Mutating a helical minibinder against IF-3

The target was translation initiation factor IF-3 from Bacillota.

Target sequence: MEVAFISRFDNKKPKQPDELVNEKIRFKEVLVIDQNGDQLGVKSRNQAIDIAYNEGLDLVCVAPNAKPPVCRIMDFGKYRFEQQKKAKEMKRNSKVVAVKETQLSVTIDVHDKNVKLKRTLKWLEEGNKVKVAIRFRGRQLAHMDLGKKVIDDFVAECAEVGQIEKPAKLEGRTLTAIIAPKKK

Starting binder: SRRERRRRIVRAAAALMRTYFADYFRRRRGGEEPTEAEERAMNEFLNYLYFFLNSDEIAFIFRELQ

The two are predicted to dock like this:
Amino acid sequence: MEVAFISRFDNKKPKQPDELVNEKIRFKEVLVIDQNGDQLGVKSRNQAIDIAYNEGLDLVCVAPNAKPPVCRIMDFGKYRFEQQKKAKEMKRNSKVVAVKETQLSVTIDVHDKNVKLKRTLKWLEEGNKVKVAIRFRGRQLAHMDLGKKVIDDFVAECAEVGQIEKPAKLEGRTLTAIIAPKKK
Amino acid sequence: SRRERRRRIVRAAAALMRTYFADYFRRRRGGEEPTEAEERAMNEFLNYLYFFLNSDEIAFIFRELQ
């Protein structure tokens, strides 16, 4: 409420991307991860806030679009400090790295491939690693060589902004490669 | 220790993902594409995990859930 009336002429950097913390969390039910990383299960919002309060910690929503939304009990100030520290280090040394996923198929057509390629290139330009995967169904596993070629061709098309970090490797029925963003 | 904390987070994340991201992995195993909602939620959770884990540890979790 009070924040809204001062935002008209605000040169201040906003708070870090809105993490929903404590009373800012409006979901009725959330999955709660405790301070040790163990799940406490689905709790009502008020129960989750009370659990965090009784531990002297904060309830932080880490995946608001999950079903149910996922929250963790932690020291938000420490978490935010570590995030800021990591961001500073990445500015000096390169970038924040997150892993995005692009799923292809053995039979992907050129149009669908180009749509996924554009998205993958954007993620790499933004400094994210991209996991490229092909899942084989039924008899498709016999076409492993074709799947590898699809991934290798896709990786080659990313060469201006990315480079292979982990080559295509079969994990169960999924062929997976990881592309890292190029350092400029 | 820092190494023990990372291993604990890896195990807990794997257990959580097995339960609450089950549809994402079921579609992956079945060759279906995740829904946009499932993909968004997974990317949010991965961004959270990245602050504690490196890409090798995250890849290990994905191998465990196949």

All structures and binding outcomes here are computer predictions, judged by how a model scored the interface, and none was measured.

The first mutant changed Y to F at position 48, in the binder's second helix. Y48 had rested against the target's V62 and R72 and hydrogen-bonded to R72. The modelled interface deteriorated, and the starting design remained the running best. No reliable pose emerged. Phenylalanine keeps the ring but lacks the hydroxyl, so the bond to R72 may have mattered in this particular sequence.

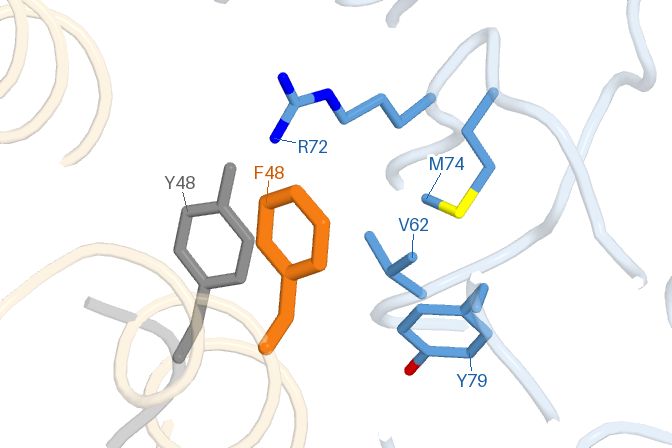
Y to F at position 48 near target V62, R72, M74 and Y79, with the old side chain gray, the new one orange and target residues blue. Dashes in these pictures mark polar contacts in a single prediction; the text follows the consensus of the predictions, so the two can differ.

Next came Y to N at position 20 and A to S at position 41. Y20, in the first helix, had lain against the target's L31, V42 and P68, while A41, in the second, touched N65 and A66. This mutant was inferior by the score and could not be placed with confidence. Trading a broad ring for a small polar group plausibly uncovered a hydrophobic patch, though the serine could also have been responsible.

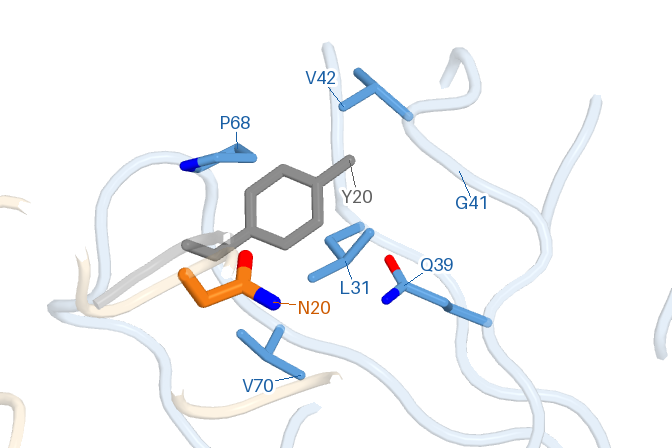
Y to N at position 20, overlaid on the earlier pose, near target L31, V42 and P68.

Another pair was A to E at position 15 and A to Q at position 37. The alanines had only grazed the target, at Q39 and N65 respectively. The predicted effect was positive, and this mutant became the running best. E15 still made little contact, but Q37 hydrogen-bonded to the backbone of target N65 and to K67, against which it also packed. The pose shifted, giving binder R8 a salt bridge to target D38, while binder R28 moved away from the like-charged K131 and binder R29 lost its hold on R135. Glutamine's reach toward a polar loop is an appealing explanation, but neither mutation was tested alone.

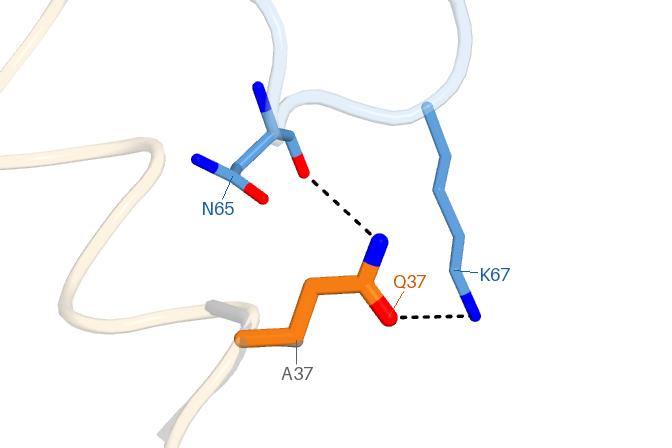
A to Q at position 37 beside target N65 and K67, with the old binder overlaid on the new pose.

The following mutant combined F to L at position 21, R to Q at 28, N to R at 43 and F to M at 51. On the target, F21 had touched A66, R28 had touched A142, N43 had brushed L141 and F51 had leaned on Y79. It was far inferior to the running best by the score. No dependable pose remained to show which change did the damage.

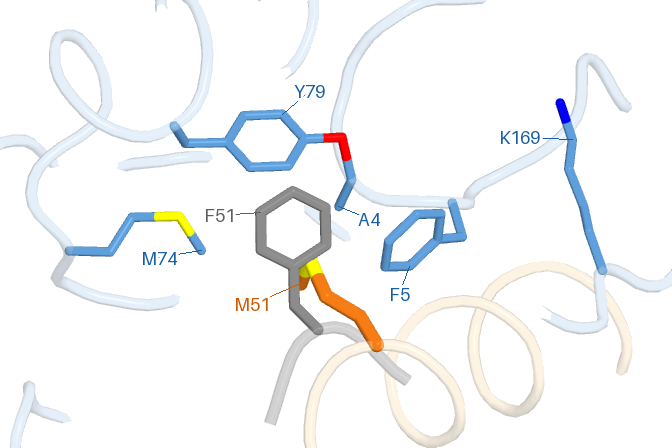
F to M at position 51, with target residues including M74 and Y79.

E to A at position 33 was then paired with A to V at position 41. E33, in a binder loop, had formed a salt bridge with target R139, and A41 sat against the target's N65 and A66. The modelled interface deteriorated sharply, leaving the placement uncertain. Alanine cannot form that salt bridge, and a branched valine may have crowded the target loop, so either could be the cause.

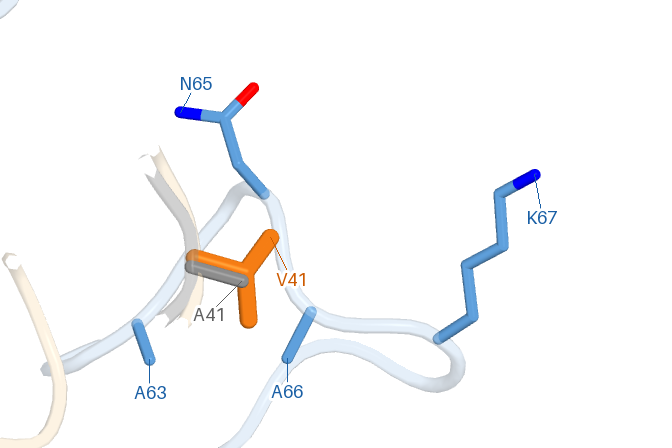
A to V at position 41, overlaid on the earlier pose, near target A63, N65, A66 and K67.

A single mutation followed, Y to I at position 48. The tyrosine now contacted the target's I33, V62 and R72, still with its hydrogen bond to R72. The predicted effect was strongly negative, with no trustworthy pose. Isoleucine is hydrophobic but shorter and branched, and it probably could not cover these strand residues as a flat ring did.

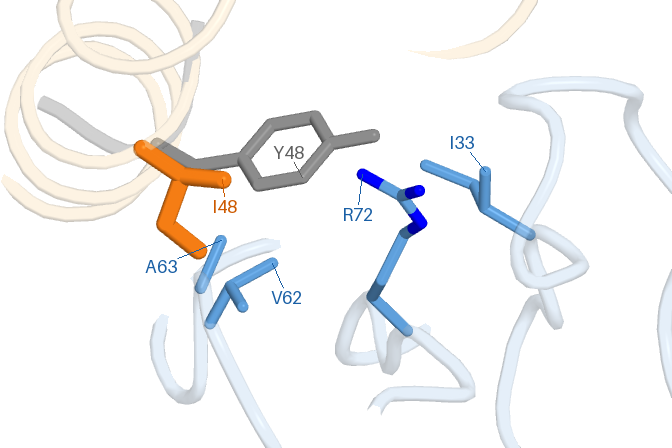
Y to I at position 48, overlaid on the earlier pose, among target I33, V62, A63 and R72.

The next mutant altered the second helix with Q to M at position 37, A to L at 41, E to P at 44 and F to Q at 52. Q37 had bonded to the target's N65 and K67, A41 had touched N65 and A66, and F52 had rested on R72. E44 had lain along target A63, P64 and N65, hydrogen-bonding to both the backbone and side chain of N65. By the score, the result was much inferior, and the model settled on no clear pose. Proline tends to disrupt helices and cannot make glutamate's bonds, which makes it a suspect, though not the only one.

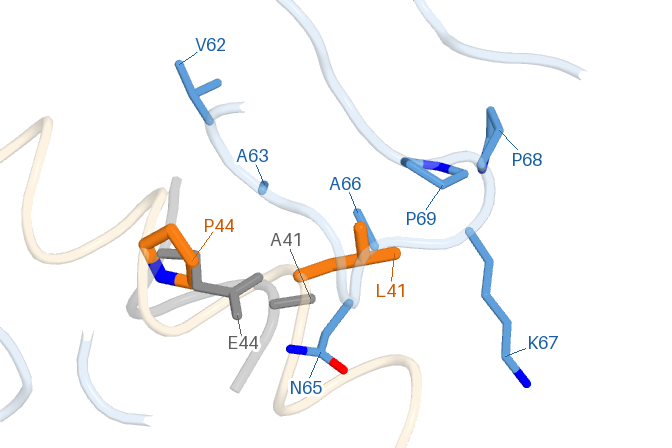
E to P at position 44 and A to L at 41, overlaid on the earlier pose, near target A63, N65, A66 and K67.

Then came F to V at position 51, in the second helix, where the phenylalanine had been leaning on target Y79. The modelled interface improved greatly, making this the running best. V51 nestled against Y79, E82 and Q83 on a target helix. As the pose shifted, binder Y48 and F52 also reached Y79, and F52 left R72. A compact side chain seems to have let the binder settle so that neighbouring rings could share Y79.

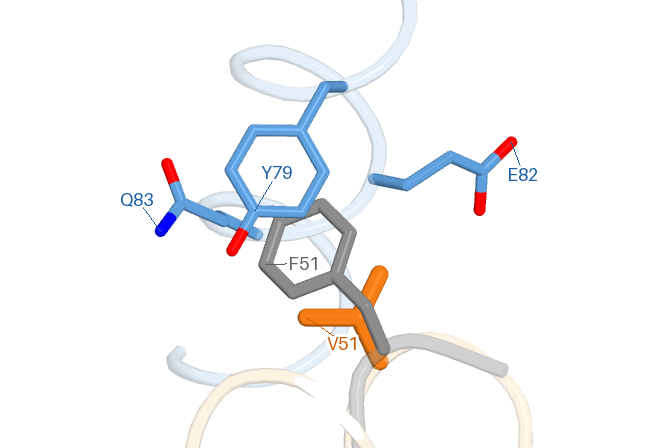
F to V at position 51 beside target Y79, E82 and Q83, with the old binder overlaid on the new pose.

R to H at position 29 changed a first-helix residue that had only skimmed target R135. The predicted effect was heavily negative, and no convincing pose was found. So slight a contact does not explain the loss.

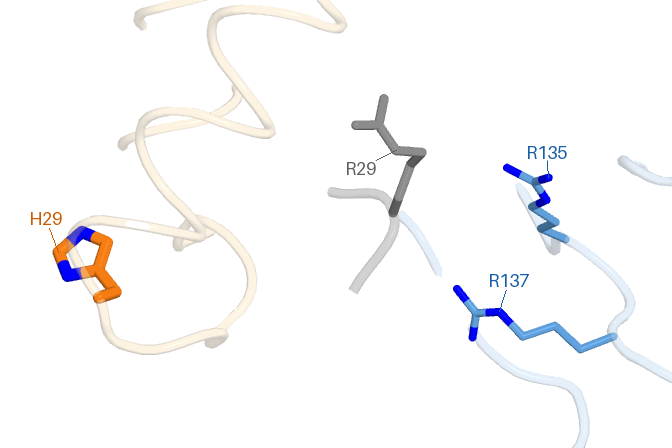
R to H at position 29, overlaid on the earlier pose, near target R135 and R137.

The next mutant carried E to Q at position 44 and Y to F at 48. E44 had kept its packing and hydrogen bonds along target residues 63 to 65, while Y48 touched the target's V62, R72, M74 and Y79 and bonded to R72. This pair proved far inferior by the score, with no secure placement. Both changes look conservative, but together they may have disturbed hydrogen bonding to N65 and R72 at once.

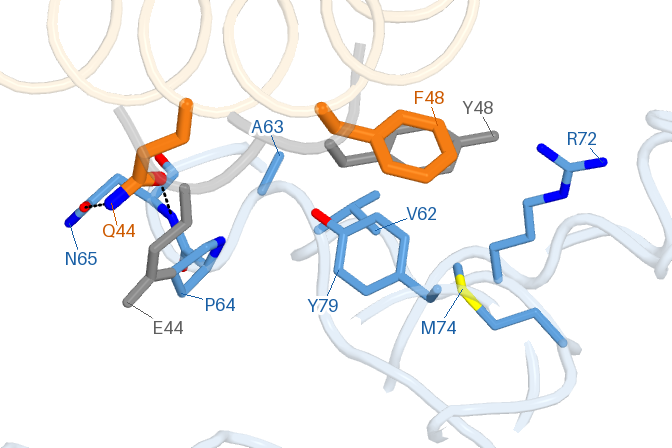
E to Q at position 44 and Y to F at 48, with target residues including N65, R72 and Y79.

Another combination was L to I at position 16, Y to F at 48, Y to R at 50 and V to F at 51. L16 had packed against the target's L31, I33 and Q39, and Y48 against V62, R72, M74 and Y79. Y50 had touched target A98 and made a backbone hydrogen bond with K86, while V51 met Y79, E82 and Q83. The modelled interface deteriorated badly. In a shifted pose, I16 kept the same partners, and R50 kept the K86 bond but lost A98. F51 added K86, yet F48 no longer reached M74 or Y79. Restoring bulk at 51 may have undone the fit that valine allowed, although the other mutations cloud that reading.

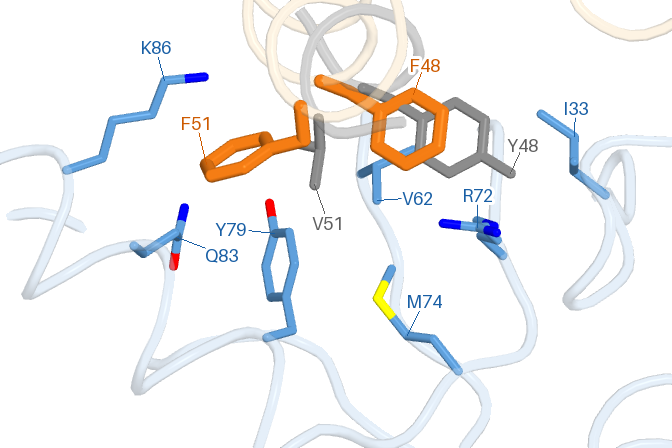
Y to F at position 48 and V to F at 51, with target residues including V62, R72, Y79, Q83 and K86.

Y to E at position 20 was tried with R to W at 29. Y20 had covered the target's L31 and P68, and R29 was marginally in contact with R135. The predicted effect was severely negative, and the pose was unresolved. A charge would be expected to suit that hydrophobic patch poorly, but position 29 had already proved sensitive by itself.

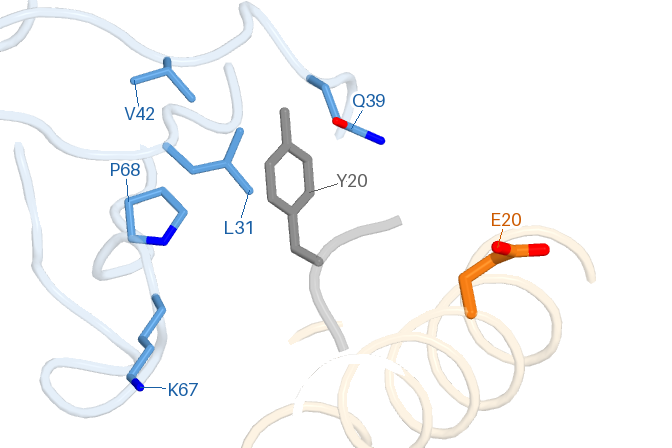
Y to E at position 20, overlaid on the earlier pose, near target L31, V42 and P68.

N to D at position 43 replaced a second-helix residue that had touched and hydrogen-bonded to target K100. The score was essentially unchanged, and the mutation was not kept. D43 found no lasting partner despite its opposite charge to lysine, while a shift in pose brought binder F45 against target A63. The K100 contact was apparently dispensable.

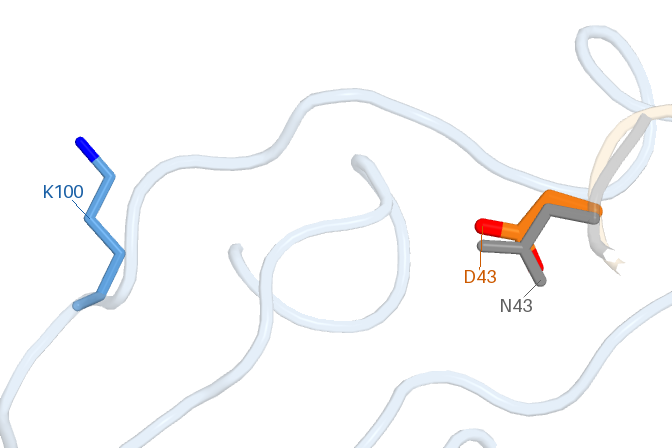
N to D at position 43, shown with target K100.

The next mutant had E to K at position 15, Q to A at 37, E to K at 44 and F to Y at 52. E15 had been just within reach of target Q39, Q37 had engaged N65 and K67, E44 had held residues 63 to 65, and F52 had rested on Y79. It was much inferior by the score and gave no credible pose. Changing both 37 and 44 probably weakened the predicted grip on N65, though the other mutations may have contributed.

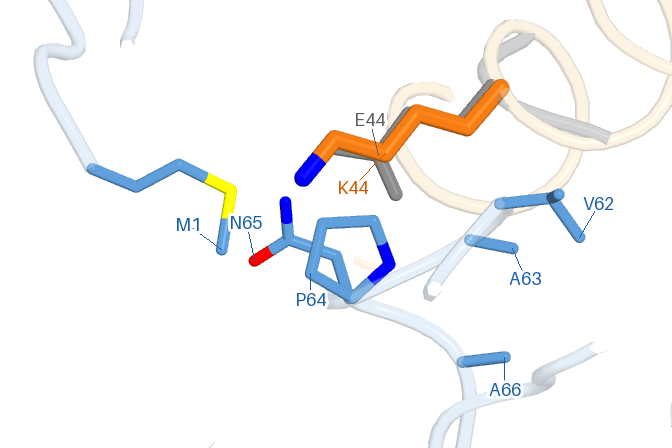
E to K at position 44, overlaid on the earlier pose, near target A63, P64, N65 and A66.

Then A to S at position 12 was combined with L to I at 16, R to K at 28 and Y to F at 48. A12 had hovered by the target's G37, D38 and Q39, and L16 had touched L31, I33 and Q39. R28 had a salt bridge to target E101 but lay near the positive K131. Y48 had spanned V62, R72, M74 and Y79, bonding to R72. The modelled interface improved, and this mutant became the running best. S12 hydrogen-bonded to the backbone of target G37 and Q39, I16 kept leucine's partners, K28 had no stable contact, and F48 added I33. With the pose shifted, binder R5, R8 and E15 gained contacts to target N36, G37 and Q39 respectively, while binder F21 left A66 and binder Q37 lost some packing. Serine may have anchored the first helix, but no mutation can be credited alone. F48 had appeared in three inferior mutants, so its value seems to depend on the surrounding sequence.

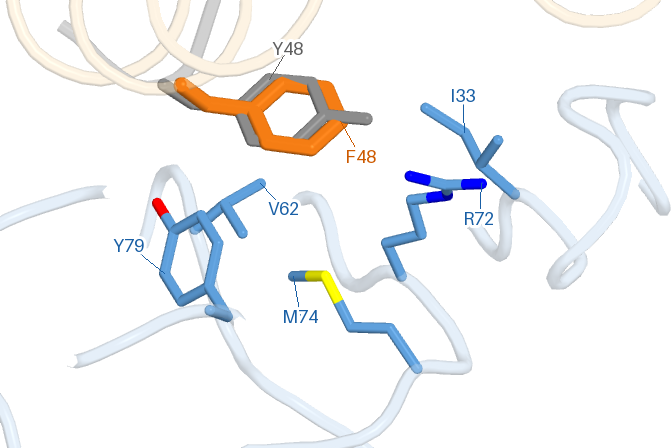
Y to F at position 48 among target I33, V62, R72, M74 and Y79.

That mutant was the best overall, far superior to the start by the score and with a confidently predicted interface. It carried the new residues S12, E15, I16, K28, Q37, F48 and V51.

Final binder: SRRERRRRIVRSAAEIMRTYFADYFRRKRGGEEPTEQEERAMNEFLNFLYVFLNSDEIAFIFRELQ

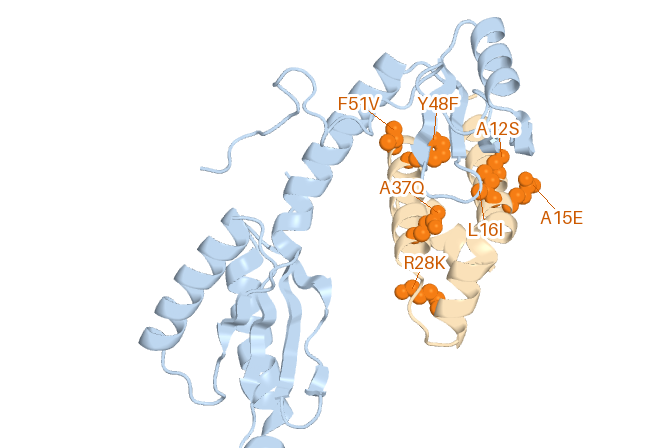
The final complex, with the target pale blue, the binder pale orange and side chains that differ from the start as orange spheres.

For this target, the predictions favor a hydrophobic centre with polar anchors around it. In the binder's first helix, that means an aliphatic residue at 16 and an aromatic at 20 over target L31, I33 and P68. It also means R8, S12 and E15 to meet the target loop from G37 to Q39 with a salt bridge and hydrogen bonds.

In the second helix, the predictions favor Q37 and E44 bonding to target N65, with a small alanine at 41 between them and F45 on target V70. Position 48 appears to need a ring over target V62 and R72, with or without a hydroxyl depending on context. The clearest single gain came from a compact valine at 51, which joined the rings at 48 and 52 around target Y79.

The predictions argue against isoleucine at 48, phenylalanine at 51 and replacing R29. They also disfavor small polar or charged residues at 20, larger residues at 41 and the loss of E44, although those changes were only tested alongside others.